Designing a minibinder against a histidine triad domain protein from Amygdalobacter

A leucine sits on one of the target's helices, and three side chains of our starting binder lean against it. Beside it lies a hydrophobic patch bordered by polar and charged residues. The target is a histidine triad domain protein from Amygdalobacter, and the sequence here may cover just one domain of it.

Our target sequence: MQVDDCLFCKMARNEIAVDKVYENDELFVINDIHPKAEVHQLIIFKEHYVNFMDPAISTQAGLQGLQALVNALPVLVEKDNLAKRGFRLVQNNGENAGQSVMHIHFHFLSDPKYRDQL

Our starting minibinder, 66 residues long: GPSATMSFRQFVAEMEWLQGLLEAAIERLRSDPRARRKSRAAIRVGRREIRELMRRYERSLREAAQ

Structure prediction before any mutation:
Amino acid sequence: MQVDDCLFCKMARNEIAVDKVYENDELFVINDIHPKAEVHQLIIFKEHYVNFMDPAISTQAGLQGLQALVNALPVLVEKDNLAKRGFRLVQNNGENAGQSVMHIHFHFLSDPKYRDQL
Amino acid sequence: GPSATMSFRQFVAEMEWLQGLLEAAIERLRSDPRARRKSRAAIRVGRREIRELMRRYERSLREAAQ
Repeated sequence: MQVDDCLFCKMARNEIAVDKVYENDELFVINDIHPKAEVHQLIIFKEHYVNFMDPAISTQAGLQGLQALVNALPVLVEKDNLAKRGFRLVQNNGENAGQSVMHIHFHFLSDPKYRDQL
Repeated sequence: GPSATMSFRQFVAEMEWLQGLLEAAIERLRSDPRARRKSRAAIRVGRREIRELMRRYERSLREAAQ
């Protein structure tokens, strides 16, 4: 379900033009406008879920989105040649945990400086 | 109402996205004549979206003050 006032829903509907570096039926990927790492992309579900606490995420539609995420990761790794360096996938749940846009999205991050444990 | 109030952090994040997209469209308009119409459309959309975001945030401030 998409929401009229949601920034990421508007991007999914192409109402706000954005360069989608990857797209399939369930999700799209964009570069973050203020990157915090050498690679910093946002993987955004086209369907509107607030975050993982949204009850709708555990339905068949939500599980299709999660499968699409898992299928997209090797493509993103290949595109930026990250098999050896690796990457971090971060999804924040709630404003106090760092979520600013209330539409589920995953930070796909890679940087040579990522050597330490969280 | 049924819509949640917009926090300052949410407002800043959405504004930063819209301003970044608007700046990119303005730069394309200046640097790529082949993208002129598309860039102008993106500028119009970006300006409208910023105005709408400002109105939503102003309503949230009034509701929080009540």

Every structure and outcome we discuss is a computational prediction, and none has been measured.

The binder's first helix lays Glu14, Trp17 and Leu18 against that leucine, the target's Leu7. Its second helix faces the target's Asp5, Lys10 and Ile16. Each candidate is made from the running best and compared with it, and only mutations that improve on it are carried forward.

We begin with E14I and E49Q together, and the modelled interface deteriorates sharply. Isoleucine rests on the target's Leu7, as glutamate did. On the second helix, Gln49 still touches the target's Lys10 and Ile16, but a hydrogen bond replaces the salt bridge to the lysine. The binder's Gln10 also leaves the target's Met102. Losing the charge pair may be costly, though we cannot separate the two mutations.

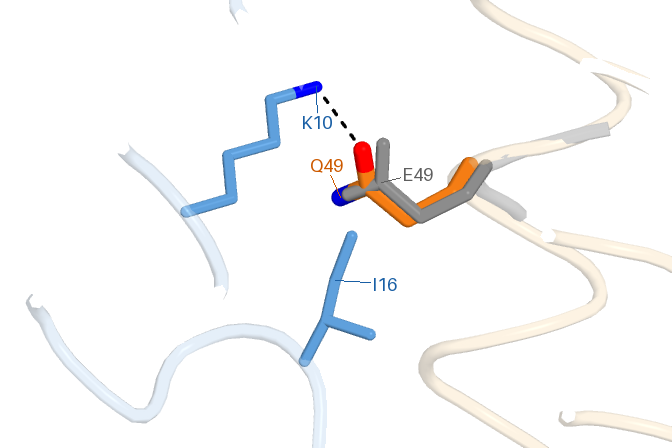
E49Q beside the target's Lys10 and Ile16, with the old side chain gray, the new one orange and target residues blue. Dashes in these pictures mark polar contacts in a single prediction; the discussion ignores those that don't recur across predictions.

With E16D and W17E, the modelled interface again deteriorates severely. The binder's Glu16 lay against the target's His34, while Trp17 spanned the target's Leu7, Met11, Ile30, Asp32, Ile33 and Leu42. Now the binder cannot be placed reliably. A carboxylate facing that largely oily surface is a plausible cause, although shortening residue 16 could contribute.

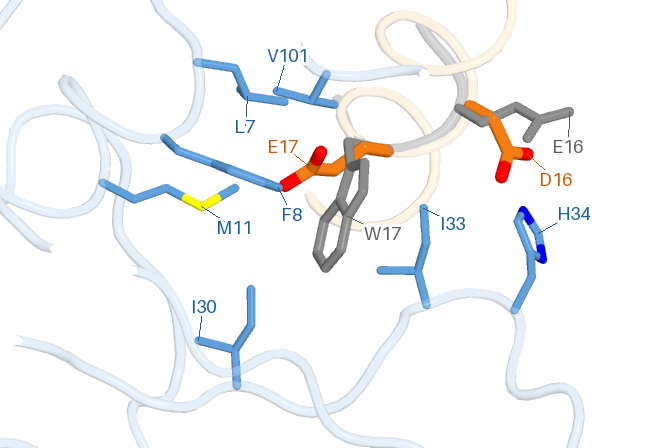
W17E and E16D laid onto the earlier pose, near the target's Leu7, Met11, Ile33 and His34.

Next comes G46Y, and the modelled interface improves. Glycine, on the second helix, made no lasting contact. Tyrosine lies against the target's Ile16 and hydrogen bonds to the backbone of its Ala17, so a ring with a polar tip seems to suit this loop. The gain comes even though the binder's Glu52 loses its salt bridge to the target's Lys10. This becomes the running best.

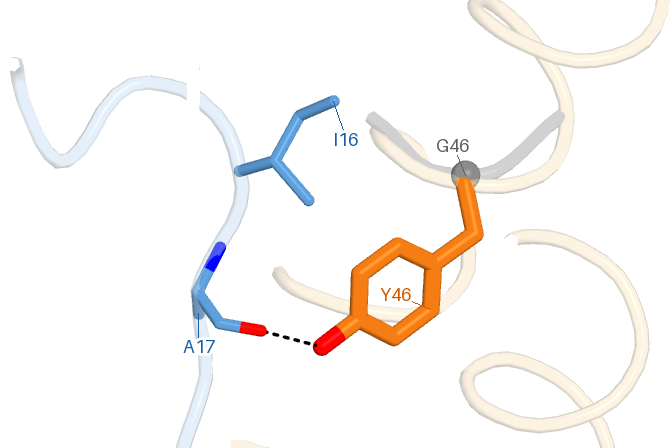
G46Y beside the target's Ile16 and Ala17.

Under W17G, the modelled interface deteriorates greatly. Glycine removes the whole side chain that covered the hydrophobic patch, and no dependable pose emerges. Its flexibility may also unsettle the first helix.

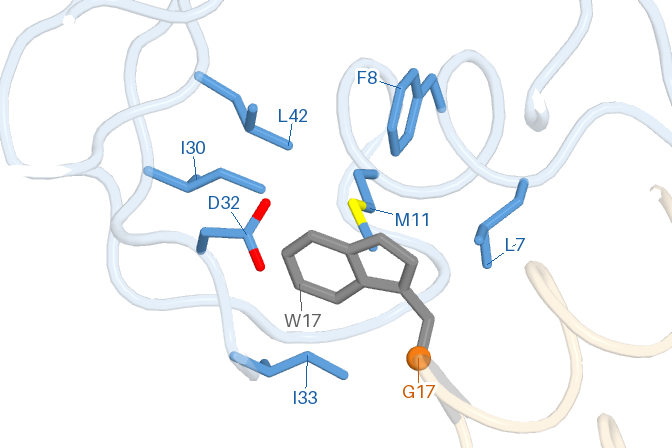
W17G laid onto the earlier pose, near the target's Leu7, Met11, Ile30 and Leu42.

Try W17K, and the modelled interface deteriorates heavily too, again leaving the pose uncertain. Lysine is long but ends in a charge, which the patch that held tryptophan probably accommodates poorly.

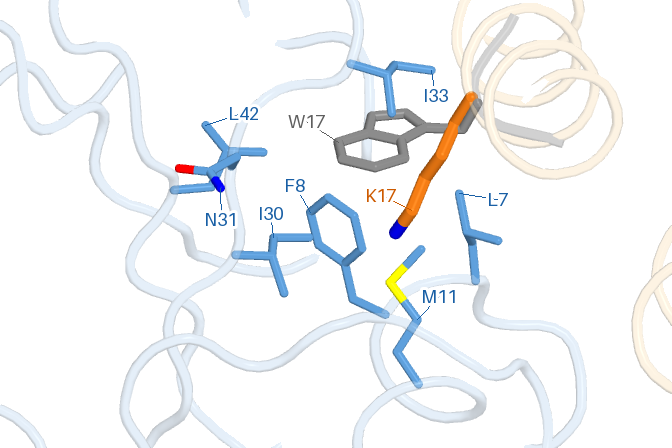
W17K laid onto the earlier pose, near the target's Leu7, Phe8, Met11 and Ile33.

The mutation A13L makes the modelled interface deteriorate steeply. On the first helix, both alanine and leucine touch the target's Ser100, and the binder's Arg56 even gains a salt bridge to the target's Asp5. These contacts don't explain the loss, but perhaps leucine is too bulky this close to the loop.

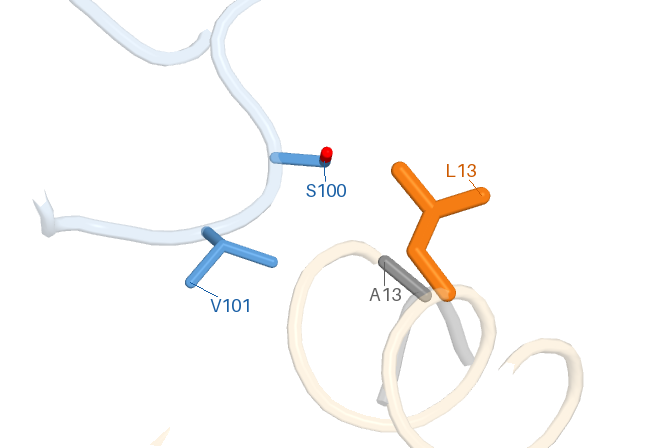
A13L beside the target's Ser100 and Val101.

Pairing E14I with V45N leaves the modelled interface about the same. Residue 14 stays on the target's Leu7. On the second helix, valine only grazed the target's Glu15, whereas asparagine hydrogen bonds to its backbone, and the binder's Glu52 regains its salt bridge. Extra polar contacts bring no net benefit here, so we keep neither mutation.

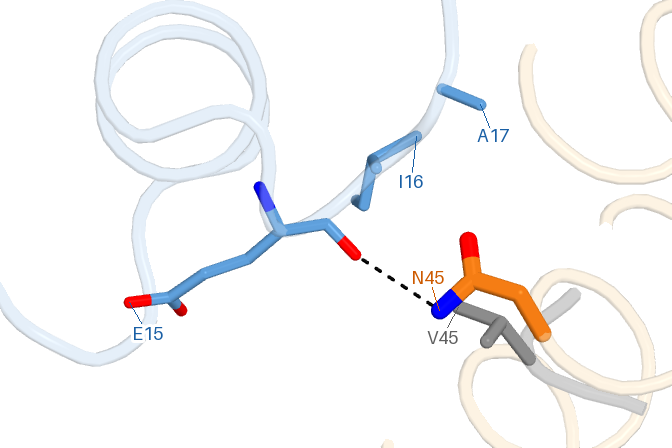
V45N beside the target's Glu15, Ile16 and Ala17.

With Q10Y, the modelled interface deteriorates markedly. In the running best, this first-helix glutamine just brushes the target's Glu95, Ser100 and Met102. Tyrosine brushes those and Asp5 as well. A rigid ring may fit badly, but such faint contacts offer no clear explanation.

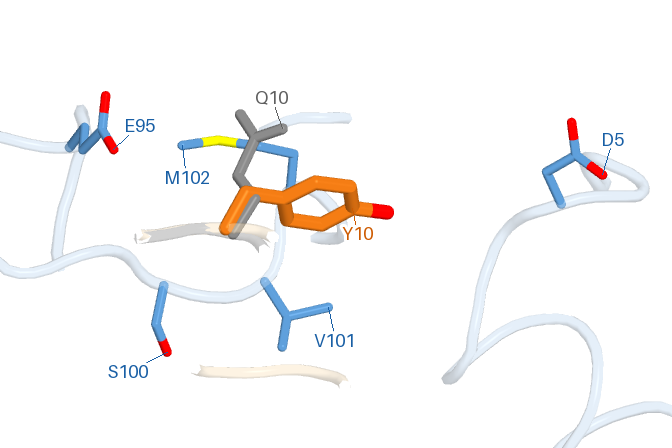
Q10Y among the target's Asp5, Glu95, Ser100 and Met102.

Now take S39T with A42N, and the modelled interface improves. Neither second-helix position had a steady contact before. Threonine still has none, and asparagine only skims the target's Ala17. The contacts say little about why this helps or which mutation is responsible. Both join G46Y in the running best.

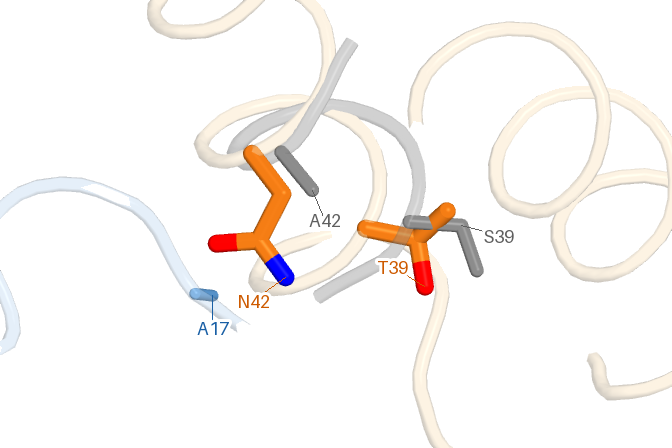
A42N and S39T, with the target's Ala17.

When we make Y46H, the modelled interface deteriorates. Tyrosine's packing against the target's Ile16 and its hydrogen bond to Ala17 give way to glancing contacts. Histidine is also a polar ring, but it is probably too short to do the same job.

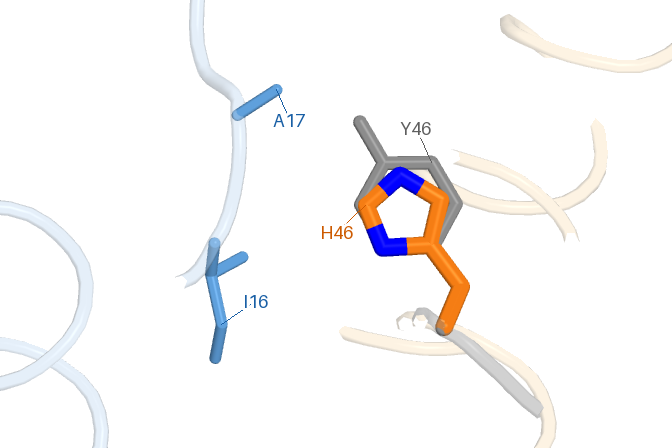
Y46H beside the target's Ile16 and Ala17.

The candidate carrying Q10E and W17I leaves the modelled interface essentially unchanged. Where glutamine rested on the target's Met102, glutamate only grazes it and Ser100. Isoleucine trades tryptophan's broad reach for the target's Leu7 and Phe8. A smaller hydrophobic residue may be enough, but without a gain the running best stands.

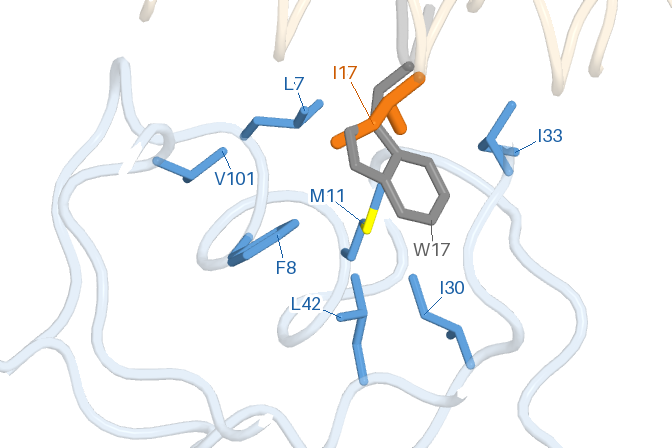
W17I among the target's Leu7, Phe8, Met11 and Ile30.

Combine A13L with E49D, and the modelled interface deteriorates drastically. The original residues met the target's Ser100, Lys10 and Ile16, but this candidate has no trustworthy pose. Aspartate keeps the negative charge with a shorter reach toward the lysine. Since A13L was already very damaging alone, we cannot say what that shortening costs.

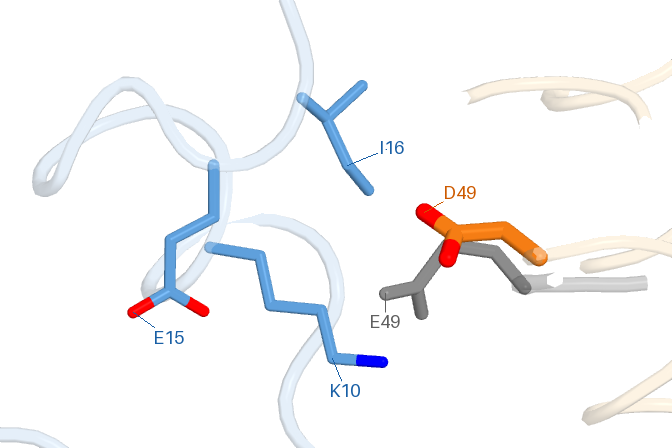
E49D near the target's Lys10, Glu15 and Ile16.

With W17I alone, the modelled interface holds about level. Isoleucine touches the target's Leu7, Phe8 and Ile33, while the binder's Gln10 slips off the target's Met102. Set beside glycine and lysine, this suggests that the patch needs a substantial nonpolar side chain, though not necessarily an aromatic one. The running best keeps tryptophan.

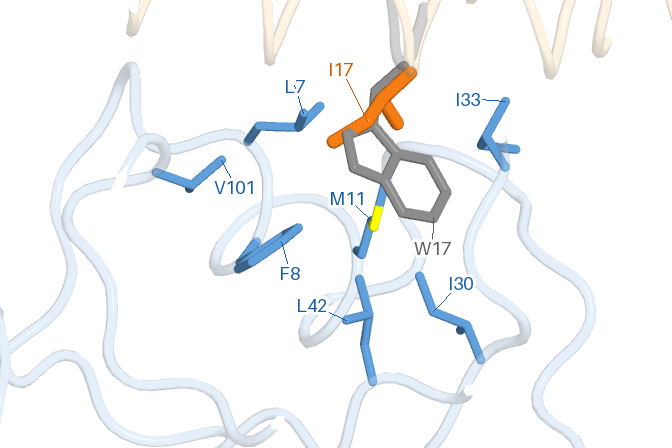
W17I among the target's Leu7, Phe8, Ile33 and Leu42.

Putting A4R together with W17I makes no real difference to the modelled interface. Residue 4, in the binder's opening loop, has no stable contact as either alanine or arginine. Isoleucine again settles on the target's Leu7 and Phe8, which supports the same reading of the patch.

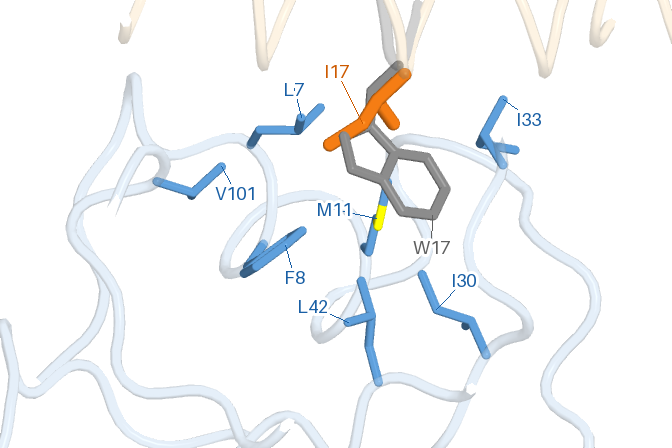
W17I near the target's Leu7, Phe8, Met11 and Val101.

For L21F, the modelled interface deteriorates. This first-helix leucine touched the target's Val18, and phenylalanine reaches Met11 and Ile16 too. Meanwhile the binder's Trp17 loses its own contact with Met11. The larger ring may be competing with its neighbour for the same surface.

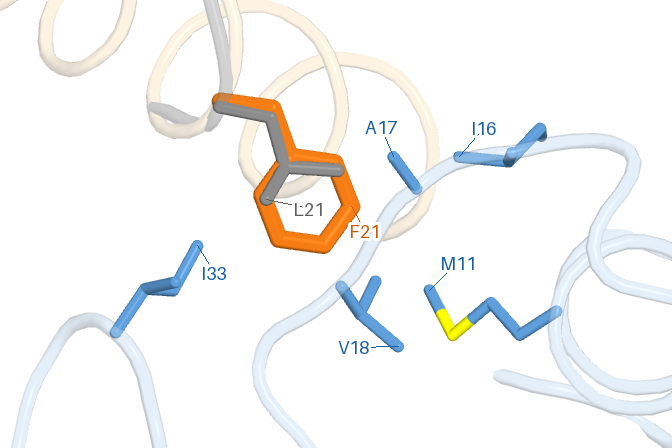
L21F among the target's Met11, Ile16 and Val18.

After A4R and R9T, the modelled interface stays much as it was. Arg4 again finds no steady partner. On the first helix, Arg9 lay against the target's Glu95 and hydrogen bonded to its backbone. Threonine also touches and hydrogen bonds to that glutamate, so a positive charge seems dispensable here.

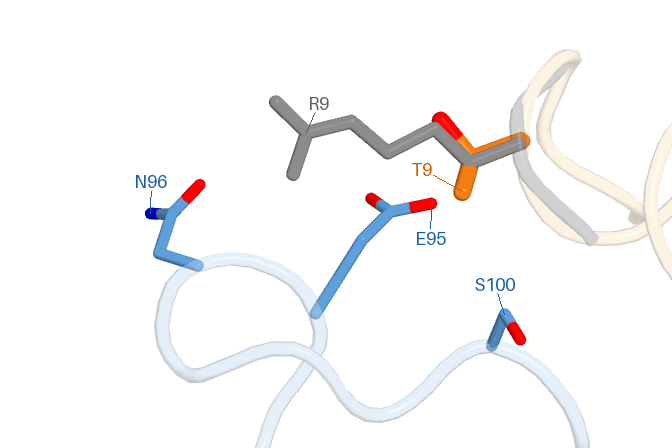
R9T beside the target's Glu95, Asn96 and Ser100.

A4R with E14A also leaves the modelled interface little changed. Residue 4 remains unengaged, and alanine only brushes the target's Leu7, where glutamate rested. The binder's Arg9 and Gln10 gain hydrogen bonds to the target's Asn96 and Glu95 respectively, while Arg56 loses its bond to the backbone of the target's Asp5. These shifts may offset one another.

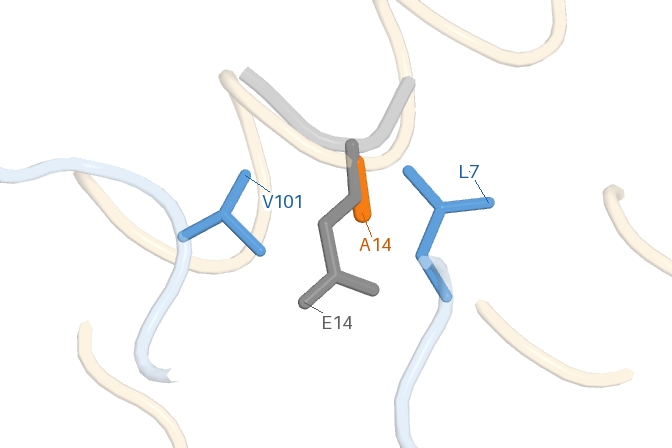
E14A beside the target's Leu7 and Val101.

The best design overall therefore carries S39T, A42N and G46Y. Its modelled interface improves on the start and is predicted with confidence. It has the salt bridge from the binder's Glu52 to the target's Lys10, plus one absent at the start, from the binder's Arg28 to the target's Asp19.

Its sequence: GPSATMSFRQFVAEMEWLQGLLEAAIERLRSDPRARRKTRANIRVYRREIRELMRRYERSLREAAQ

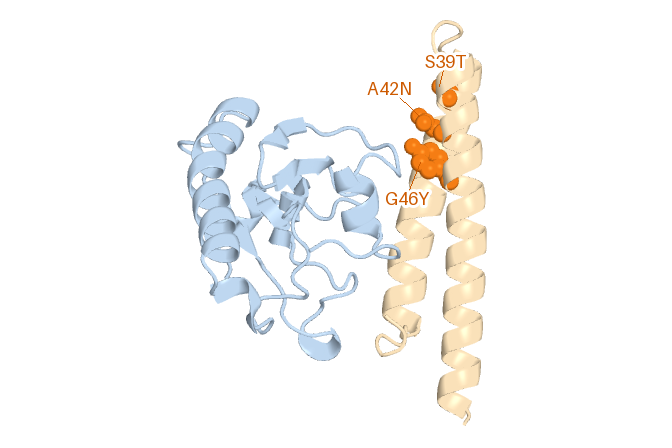
The whole final complex, with the target pale blue, the binder pale orange and the side chains changed by S39T, A42N and G46Y as orange spheres.

So what does this target want from a binder? The predictions favor a sizeable hydrophobic residue at binder position 17, either tryptophan or isoleucine, against the patch around the target's Leu7, with leucines alongside at 18 and 21. They favor tyrosine at 46, long enough to cover the target's Ile16 and reach the backbone of Ala17, and they favor Thr39 and Asn42 as a pair. Less certainly, they support keeping glutamate at 49 opposite the target's Lys10. Binder positions 4, 9 and 14 appear more forgiving, although they were only changed in combinations.

The predictions argue against glycine or a charge at 17 and against histidine at 46. They also disfavor extra bulk along the first helix, where glutamine fares better than tyrosine at 10, alanine better than leucine at 13, and leucine better than phenylalanine at 21.